A serine on a strand of bacteriophage lambda head decoration protein D sat at the heart of this site, hydrogen bonded to the light chain of an antibody Fv. A threonine-leucine-threonine loop ran just before it, with hydrophobic and charged side chains nearby.

The target sequence was: MKTESMHAGEFLLSEGAGNISREAINVAAGAALEPGQILGLVTLTSEFAPYQPTAEDGTENAIAILYGPLGESDVPRRGRAIVRLAEVSEAHLTGLDPAAEKALANHFVIVR

The starting antibody was: VH: QVQLQESGPGLVKPSQTLSLTCSFSGFSIAERYDAYGWIRQPSGKGLEWLAYIDWKDRTNYNPSLKSRLTISKDTSKNQVSLKITSVTAADTAVYFCARLKNTALKYWGQGTLVTVSS VL: DIQMTQSTSSLSASVGDRVTITCRASQRIRNVLAWYQQKPGKAVKLLIYYANNLDSGVPSRFSGSGSGTDYTLTISSLQQEDFATYFCQQSYSRAKTFGQGTKLEIK

Co-folded model of the target and the binder:
Amino acid sequence: MKTESMHAGEFLLSEGAGNISREAINVAAGAALEPGQILGLVTLTSEFAPYQPTAEDGTENAIAILYGPLGESDVPRRGRAIVRLAEVSEAHLTGLDPAAEKALANHFVIVR
Amino acid sequence: QVQLQESGPGLVKPSQTLSLTCSFSGFSIAERYDAYGWIRQPSGKGLEWLAYIDWKDRTNYNPSLKSRLTISKDTSKNQVSLKITSVTAADTAVYFCARLKNTALKYWGQGTLVTVSS
Amino acid sequence: DIQMTQSTSSLSASVGDRVTITCRASQRIRNVLAWYQQKPGKAVKLLIYYANNLDSGVPSRFSGSGSGTDYTLTISSLQQEDFATYFCQQSYSRAKTFGQGTKLEIK
Repeated sequence: MKTESMHAGEFLLSEGAGNISREAINVAAGAALEPGQILGLVTLTSEFAPYQPTAEDGTENAIAILYGPLGESDVPRRGRAIVRLAEVSEAHLTGLDPAAEKALANHFVIVR
Repeated sequence: QVQLQESGPGLVKPSQTLSLTCSFSGFSIAERYDAYGWIRQPSGKGLEWLAYIDWKDRTNYNPSLKSRLTISKDTSKNQVSLKITSVTAADTAVYFCARLKNTALKYWGQGTLVTVSS
Repeated sequence: DIQMTQSTSSLSASVGDRVTITCRASQRIRNVLAWYQQKPGKAVKLLIYYANNLDSGVPSRFSGSGSGTDYTLTISSLQQEDFATYFCQQSYSRAKTFGQGTKLEIK
């Protein structure tokens, strides 16, 4: 049996014109990630990693949403993220909680 | 109560290696998911970040000084250390250790003055 | 490297004044900015993290604001103990950088 992966930008309801809402990012080594993964920034390395509300390394602050899928890797990975000025679907986000929603709103990323 | 205390040589001659140690009390650096760092301040000047090391021993160095810096952890002694090689008068400063938490340097030591002079 | 500029190196004010200190980044730093207070003979104290979150134990007269490249620390009613040097720092990029500092002095 085959299951479909989430497509790039499937969580995205609207964004700013051109490329204003998206940026290229460096993502920490780790497990495969799907589009819609909420991300924090590892303070030491300035690499993005899955939002973890109980962490103390900077990833406890939601700051971006992964745009496309990333495969598992032992080294940092290049990716793209929604970082500002967008509306996003709650149903397609991974890791959403009230604190993450508030933190994303500070960047004008509005959860619907 | 979390406390950090720097110790260093006070005076170092040019071309020598400067070694600094930060001792922690009130918690164990082996049991935390955070990072530790060194910052310096030359007299009458601003703050300059030098290096971070975290609980996984990942390191990040100020790129302008990277070839001269080594940061390390000794969890059995609950200490973080910094070495700066080939020092010059420009390395004269107060050196602070600090603990990184929530993207910021939450806990700082009092600082230790290091003078590089013949 | 991302440069952090505090355009005012020294500022004179009186107890009770509302004071603002500004910090500008050479690139967008996504609110990953902290404010620190430094007094002679004392450990440096964290005031604000993530641009606008007050650290625990910091008096409520301190607040942070801003986004993108422009950030501000505000003291709503200056107290005697607030005379100090204030630094901003960004930690968004791999190279961490401080502003030059703003010294707040008694007028």

All structures and binding changes described here were computational predictions, not observations. Antibody residues carry the prefix H: for the heavy chain or L: for the light chain, and target residues carry none. Numbering runs sequentially along each chain. Each mutant was built on the best design so far and compared with it.

The L:R30L mutant was predicted to bind far more avidly than the starting antibody. In CDR-L1, L:Arg30 had formed a salt bridge with Glu23 and rested on Ile63, but it also held a positive charge close to Arg84. Leucine settled against Val83 instead. Nearby, L:Val32 met Leu41, while L:Tyr50 reached Ile63 and moved its hydrogen bond from Glu60 to His107. Less repulsion and new hydrophobic contact probably outweighed the lost salt bridge. The edit was carried forward.

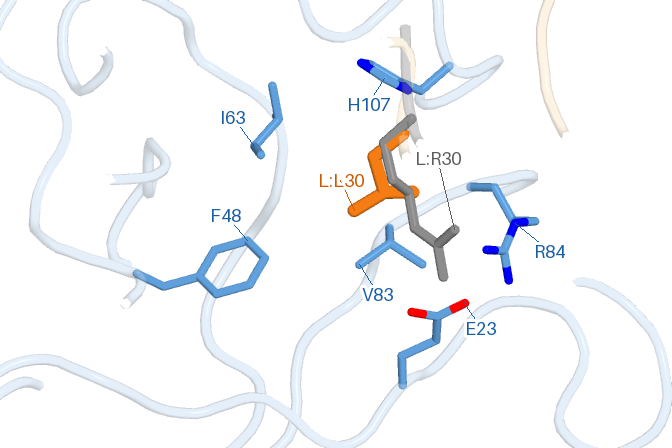
L:R30L, with the old side chain gray, the new one orange, and target residues including Glu23, Val83 and Arg84 blue. Throughout, dashed lines are the polar contacts of just the one model drawn; a bond that most other predictions lack is treated as absent in the text.

When H:D54M was introduced in CDR-H2, the modelled complex was much weaker. Both aspartate and methionine lay against Leu44. Elsewhere, H:Arg58 gained a salt bridge with Glu47, but L:Tyr50 lost its bond to His107 and L:Tyr92 left Leu41. The longer side chain may have shifted how the whole antibody sat. Aspartate stayed.

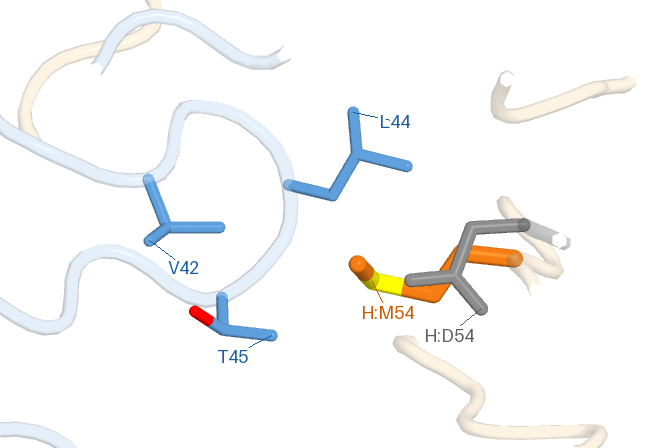
H:D54M beside Val42, Leu44 and Thr45.

Per the model, L:S93P appeared to compromise binding severely. This CDR-L3 position kept its backbone hydrogen bond to Ser46. Despite new heavy-chain contacts, however, the bond from H:Asn60 to the Leu44 backbone, the salt bridge from H:Lys101 to Glu56 and the contact of L:Leu30 with Val83 all disappeared. Proline restricts backbone geometry, which may have disturbed the fit well beyond its own loop. It was rejected.

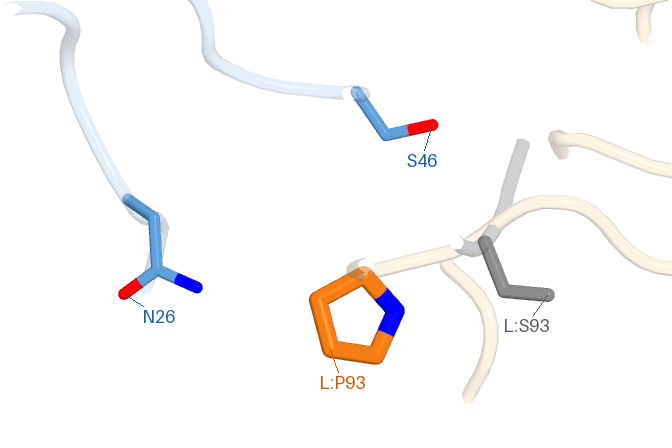
L:S93P with Asn26 and Ser46.

The predicted effect of H:L100T with L:N31G was neutral, and neither was kept. In CDR-H3, threonine lay against Thr43 as leucine had, while glycine in CDR-L1 gave up the contact with His107. The Glu56 salt bridge and the bond from L:Tyr50 to His107 also went. The contacts did not explain why these losses cost so little.

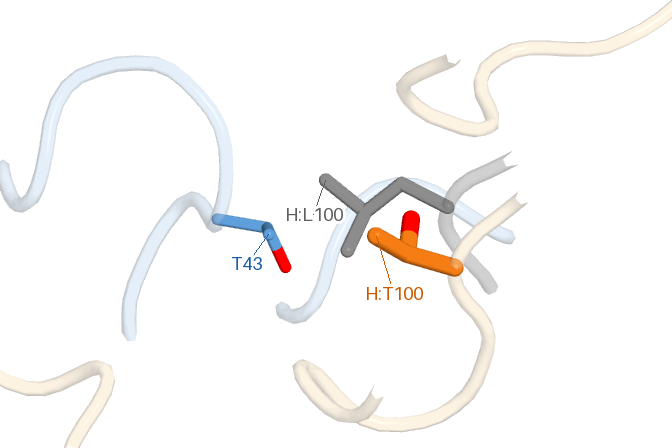
H:L100T next to Thr43.

The takeaway for H:R58G with L:R28Q was that computed binding held steady. Glycine in CDR-H2 surrendered the arginine's contact with Thr45, and L:Arg94 lost its bond to that residue's backbone. In CDR-L1, glutamine rested against Arg84, where arginine had placed a like charge. A loss and a gain may have cancelled, though neither edit was tested alone. The pair was set aside.

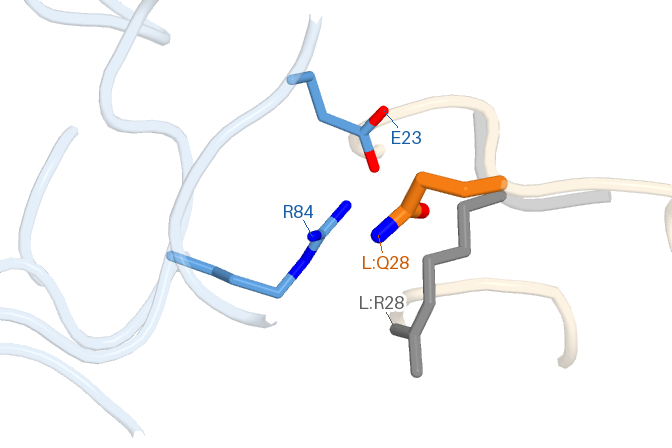
L:R28Q with Glu23 and Arg84.

The H:K101N mutant was expected to bind less avidly than the best design so far. H:Lys101 had reached from CDR-H3 to form a salt bridge with Glu56, on a target loop. Asparagine made no lasting contact, probably because it lacked both the length and the charge. Lysine was retained.

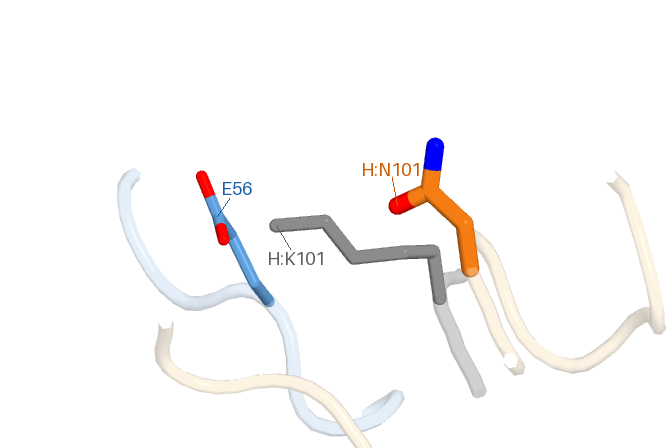
H:K101N with Glu56.

With L:N52T and L:K96N introduced together, the predicted complex was far weaker. Position 52 in CDR-L2 only grazed Asn106 before and after. In CDR-L3, L:Lys96 had donated hydrogen bonds to Ser46 and the Thr43 backbone, and the shorter asparagine kept neither. L:Tyr50 also left Ile63 and His107 for the Gly58 backbone. Losing the lysine seemed the likelier cause, although the pairing left that unproven. Both edits were dropped.

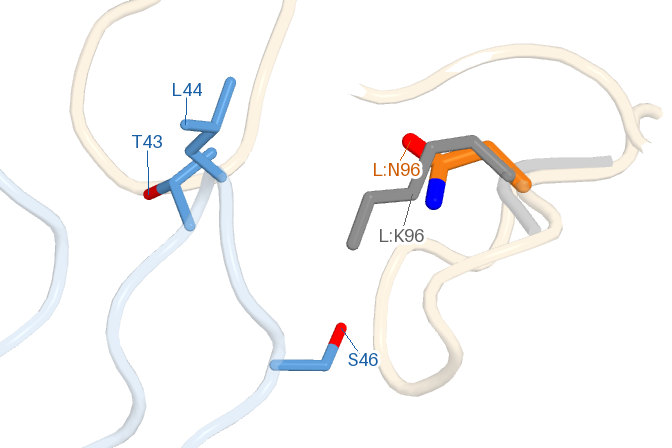
L:K96N beside Thr43, Leu44 and Ser46.

In the calculations, L:N31S appeared to compromise binding, and it was discarded. L:Asn31 had leaned on His107, in a target helix. Serine hardly reached it, and L:Tyr50 lost its bond to the same histidine. Side-chain length alone was an incomplete explanation, since the still smaller glycine had been tolerated here alongside H:L100T.

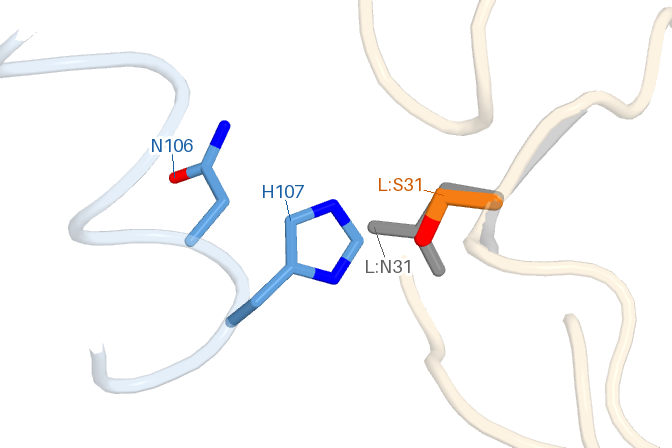
L:N31S near Asn106 and His107.

The effect of L:Y50F on modelled binding was detrimental. Phenylalanine preserved the contacts of this CDR-L2 ring with Asn61 and Ile63, but had no hydroxyl to bond with His107. No other contact changed, which suggested that the hydroxyl was useful in this design. Tyrosine remained.

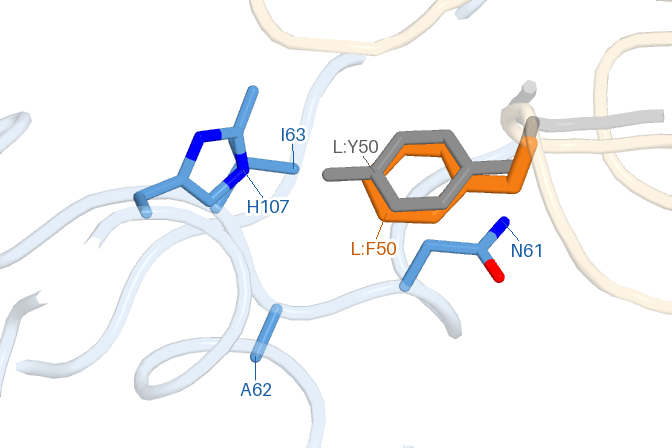
L:Y50F among Asn61, Ala62, Ile63 and His107.

For H:A35V, the takeaway was that predicted binding stayed level. Alanine at this CDR-H1 position only brushed Leu44, and valine did the same. Its extra methyl groups apparently reached too little of the target to matter, and the edit was not adopted.

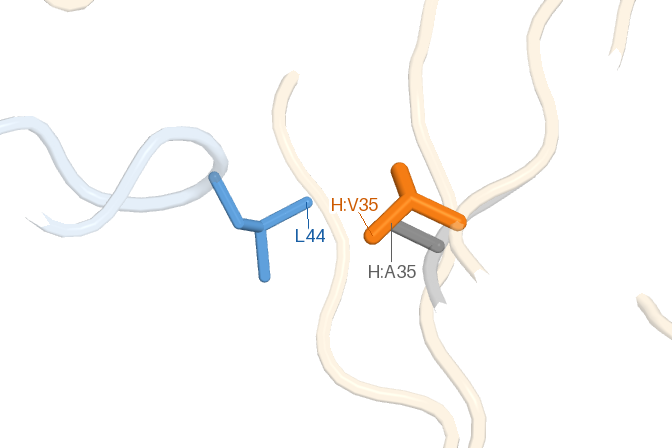
H:A35V next to Leu44.

The mutant combining H:K101D and L:R94L was predicted to bind far less avidly than the best design so far. Aspartate removed the salt bridge with Glu56 and carried the same charge as that former partner. In CDR-L3, leucine lay against Thr45 and Ser46 and kept the backbone bond to Ser46, but lost the arginine's bond to the Thr45 backbone. L:Tyr50 also withdrew from Ile63 and His107. The earlier H:K101N result suggested that losing lysine contributed, while the leucine's share was unknown. Neither edit was kept.

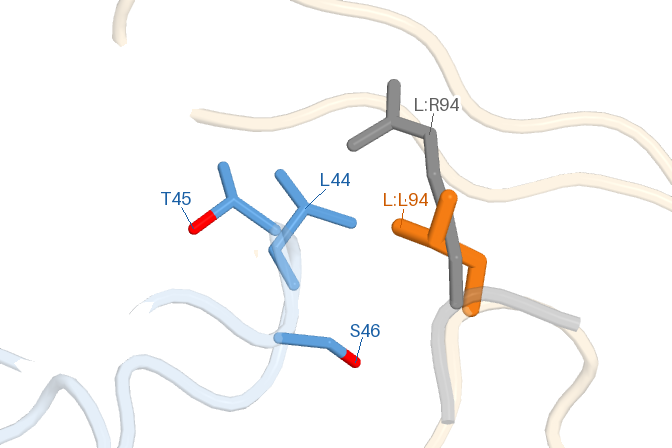
L:R94L with Leu44, Thr45 and Ser46.

When H:A35L and H:R58Q were introduced, the modelled complex was tighter. H:Leu35 pressed against Thr43 and Leu44, spanning a gap that alanine and valine had left. Glutamine gave up the arginine's contact with Thr45 and only skimmed Leu44. Around them, H:Thr103 gained contact and a hydrogen bond with Thr43, while H:Tyr52 left Leu44, H:Leu100 left Thr43 and L:Tyr50 left Ile63. Better hydrophobic filling beside the loop was a plausible cause, though this mutant could not separate the edits. Both were carried forward.

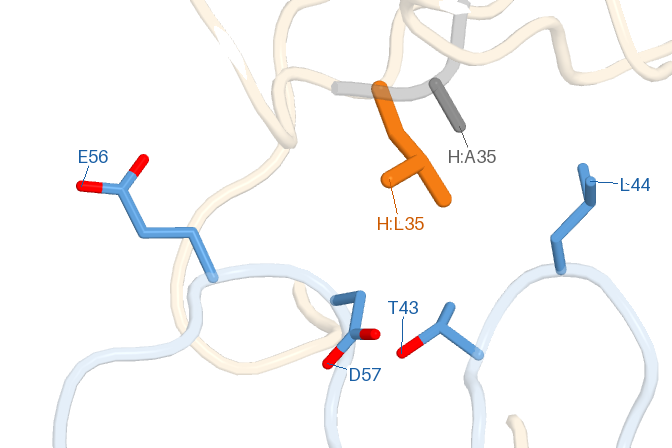
H:A35L with Thr43, Leu44, Glu56 and Asp57.

Per the model, H:E31T with H:Q58R appeared to be neutral. Position 31 in CDR-H1 had no stable contact in either form, and the restored arginine merely grazed Leu44, like glutamine. New contacts from H:Tyr33 to Ala55 and Asp57, and from H:Asn102 to Glu60, brought no clear benefit. The pair was not kept, but the tolerated reversal at position 58 pointed to H:Leu35 as the likelier source of the preceding gain.

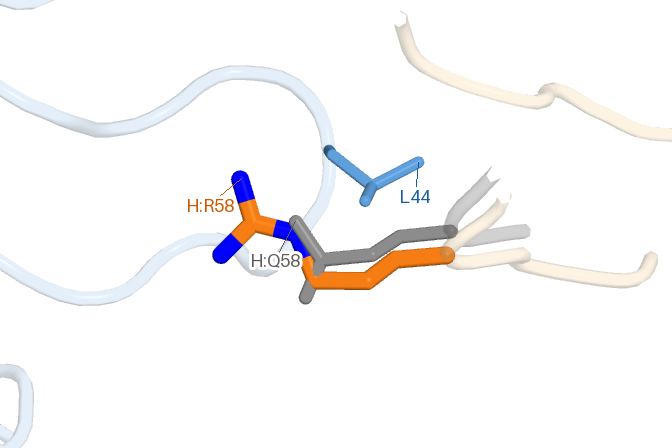
H:Q58R near Leu44.

The computed effect of L:Y92F on binding was neutral, so tyrosine stayed. Phenylalanine in CDR-L3 still lay against Leu41 and Phe48, and its backbone still bonded to Ser46. Unlike the hydroxyl of L:Tyr50 in the earlier design, this one seemed dispensable, with ring and backbone supplying the contacts.

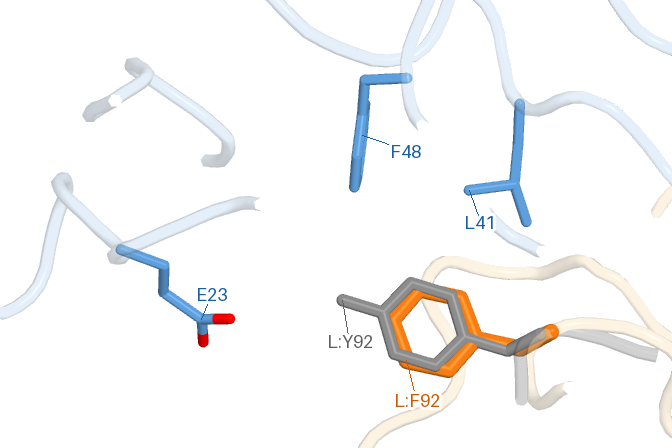
L:Y92F beside Glu23, Leu41 and Phe48.

The takeaway for H:Y33R with L:N52G was that predicted binding held steady. Arginine in CDR-H1 remained at the fringe of Glu56, as tyrosine had, and formed no salt bridge. Glycine lost a faint touch on Asn106, while L:Asn31 gained a bond to that residue's backbone. Opposite charges probably need a suitable geometry as well as proximity. Neither edit was adopted.

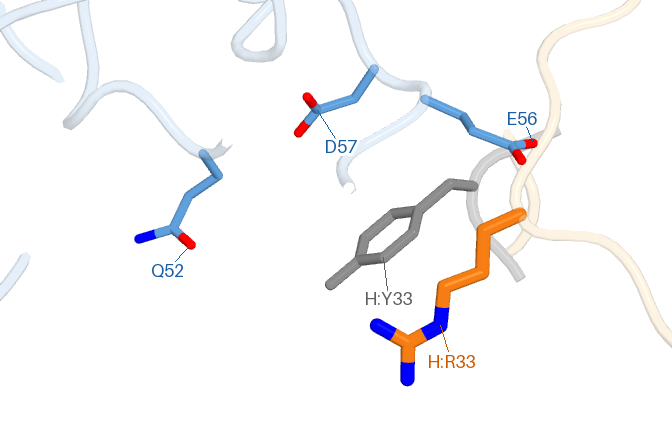
H:Y33R with Gln52, Glu56 and Asp57.

The mutant carrying L:Y50N and L:Y92A was expected to bind less avidly than the best design so far. Asparagine scarcely reached Asn61, where the ring had rested. Alanine kept the backbone bond to Ser46 but lost Leu41 and Phe48, and H:Thr103 moved from Thr43 to Gly58. Lost aromatic surface was a reasonable explanation, though the cost could not be divided between the positions. Both tyrosines were retained.

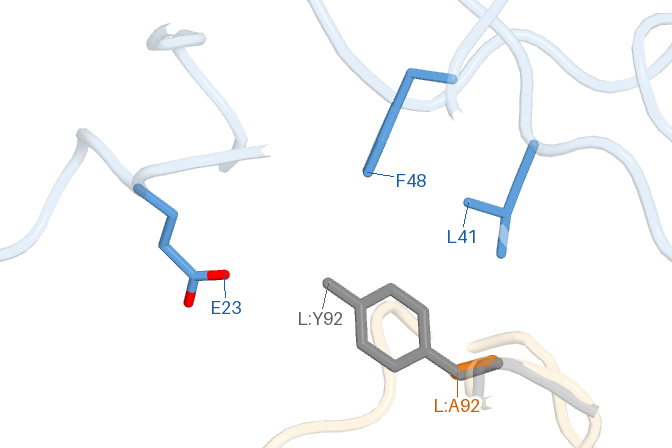
L:Y92A with Glu23, Leu41 and Phe48.

When H:Y33G was introduced, the modelled complex was about as tight as before. Glycine only brushed Glu56 and Asp57, and L:Tyr92 slipped off Phe48 without evident cost. Together with the arginine tried earlier, this suggested that the side chain at heavy-chain position 33 mattered little. The edit was left out.

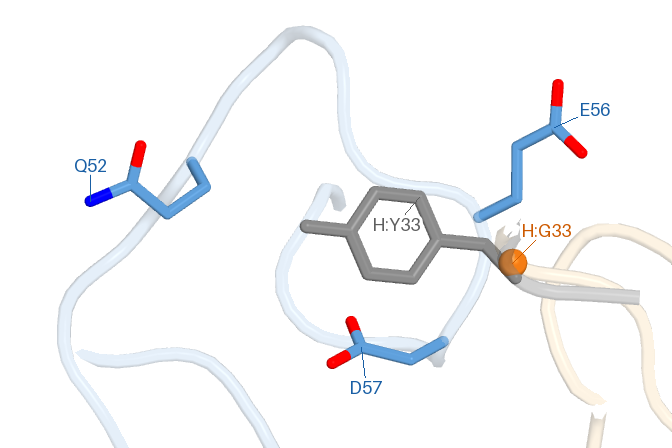
H:Y33G near Gln52, Glu56 and Asp57.

In the calculations, L:R94Q appeared to be neutral, and it was not kept. In this design L:Arg94 held Ser46 through its backbone and no longer bonded to Thr45. Glutamine offered the same backbone bond, which probably explained the tolerance, even though H:Thr103 lost its hydrogen bond to Thr43.

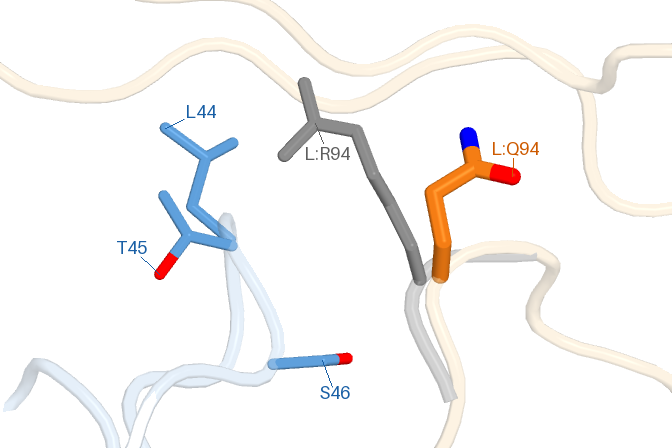
L:R94Q beside Leu44, Thr45 and Ser46.

The best design overall carried L:R30L, H:A35L and H:R58Q. Its interface was modelled with confidence, and it was predicted to bind far better than the start.

Its sequence was: VH: QVQLQESGPGLVKPSQTLSLTCSFSGFSIAERYDLYGWIRQPSGKGLEWLAYIDWKDQTNYNPSLKSRLTISKDTSKNQVSLKITSVTAADTAVYFCARLKNTALKYWGQGTLVTVSS VL: DIQMTQSTSSLSASVGDRVTITCRASQRILNVLAWYQQKPGKAVKLLIYYANNLDSGVPSRFSGSGSGTDYTLTISSLQQEDFATYFCQQSYSRAKTFGQGTKLEIK

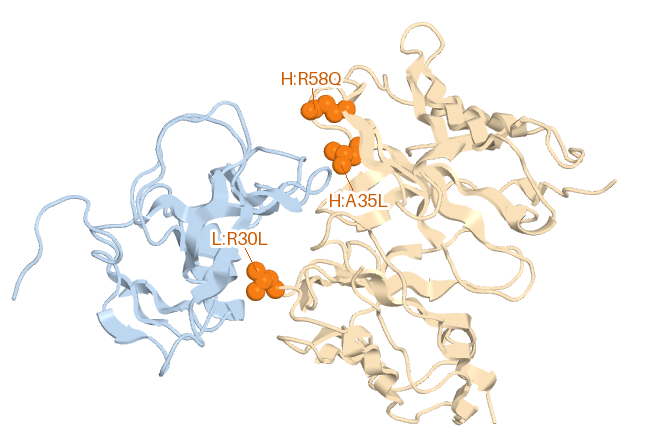
The whole final complex, with the target pale blue, the antibody pale orange, and the side chains changed by L:R30L, H:A35L and H:R58Q as orange spheres.

Against this target, the predictions favored a binder that gripped the stretch from Thr43 to Ser46 with both chains. CDR-L3 supplied backbone hydrogen bonds to Ser46 from L:Tyr92, L:Ser93 and L:Arg94, together with the long donor side chain of L:Lys96. The heavy chain met Thr43 and Leu44 with a hydrophobic residue of sufficient reach, H:Leu35, and the compact polar residues H:Asp54, H:Asn60 and H:Thr103.

Around that core, the predictions favored an uncharged, hydrophobic L:Leu30 against Phe48 and Val83, a long, positive H:Lys101 facing Glu56, L:Asn31 beside His107 and L:Tyr50 on Asn61. Either tyrosine or phenylalanine suited light-chain position 92, while heavy-chain positions 33 and 58 were permissive. They disfavored arginine at light-chain position 30 near Arg84, proline in place of L:Ser93, methionine in place of H:Asp54, serine in place of L:Asn31, removal of the L:Tyr50 hydroxyl, and mutants that replaced either interface lysine with a shorter side chain.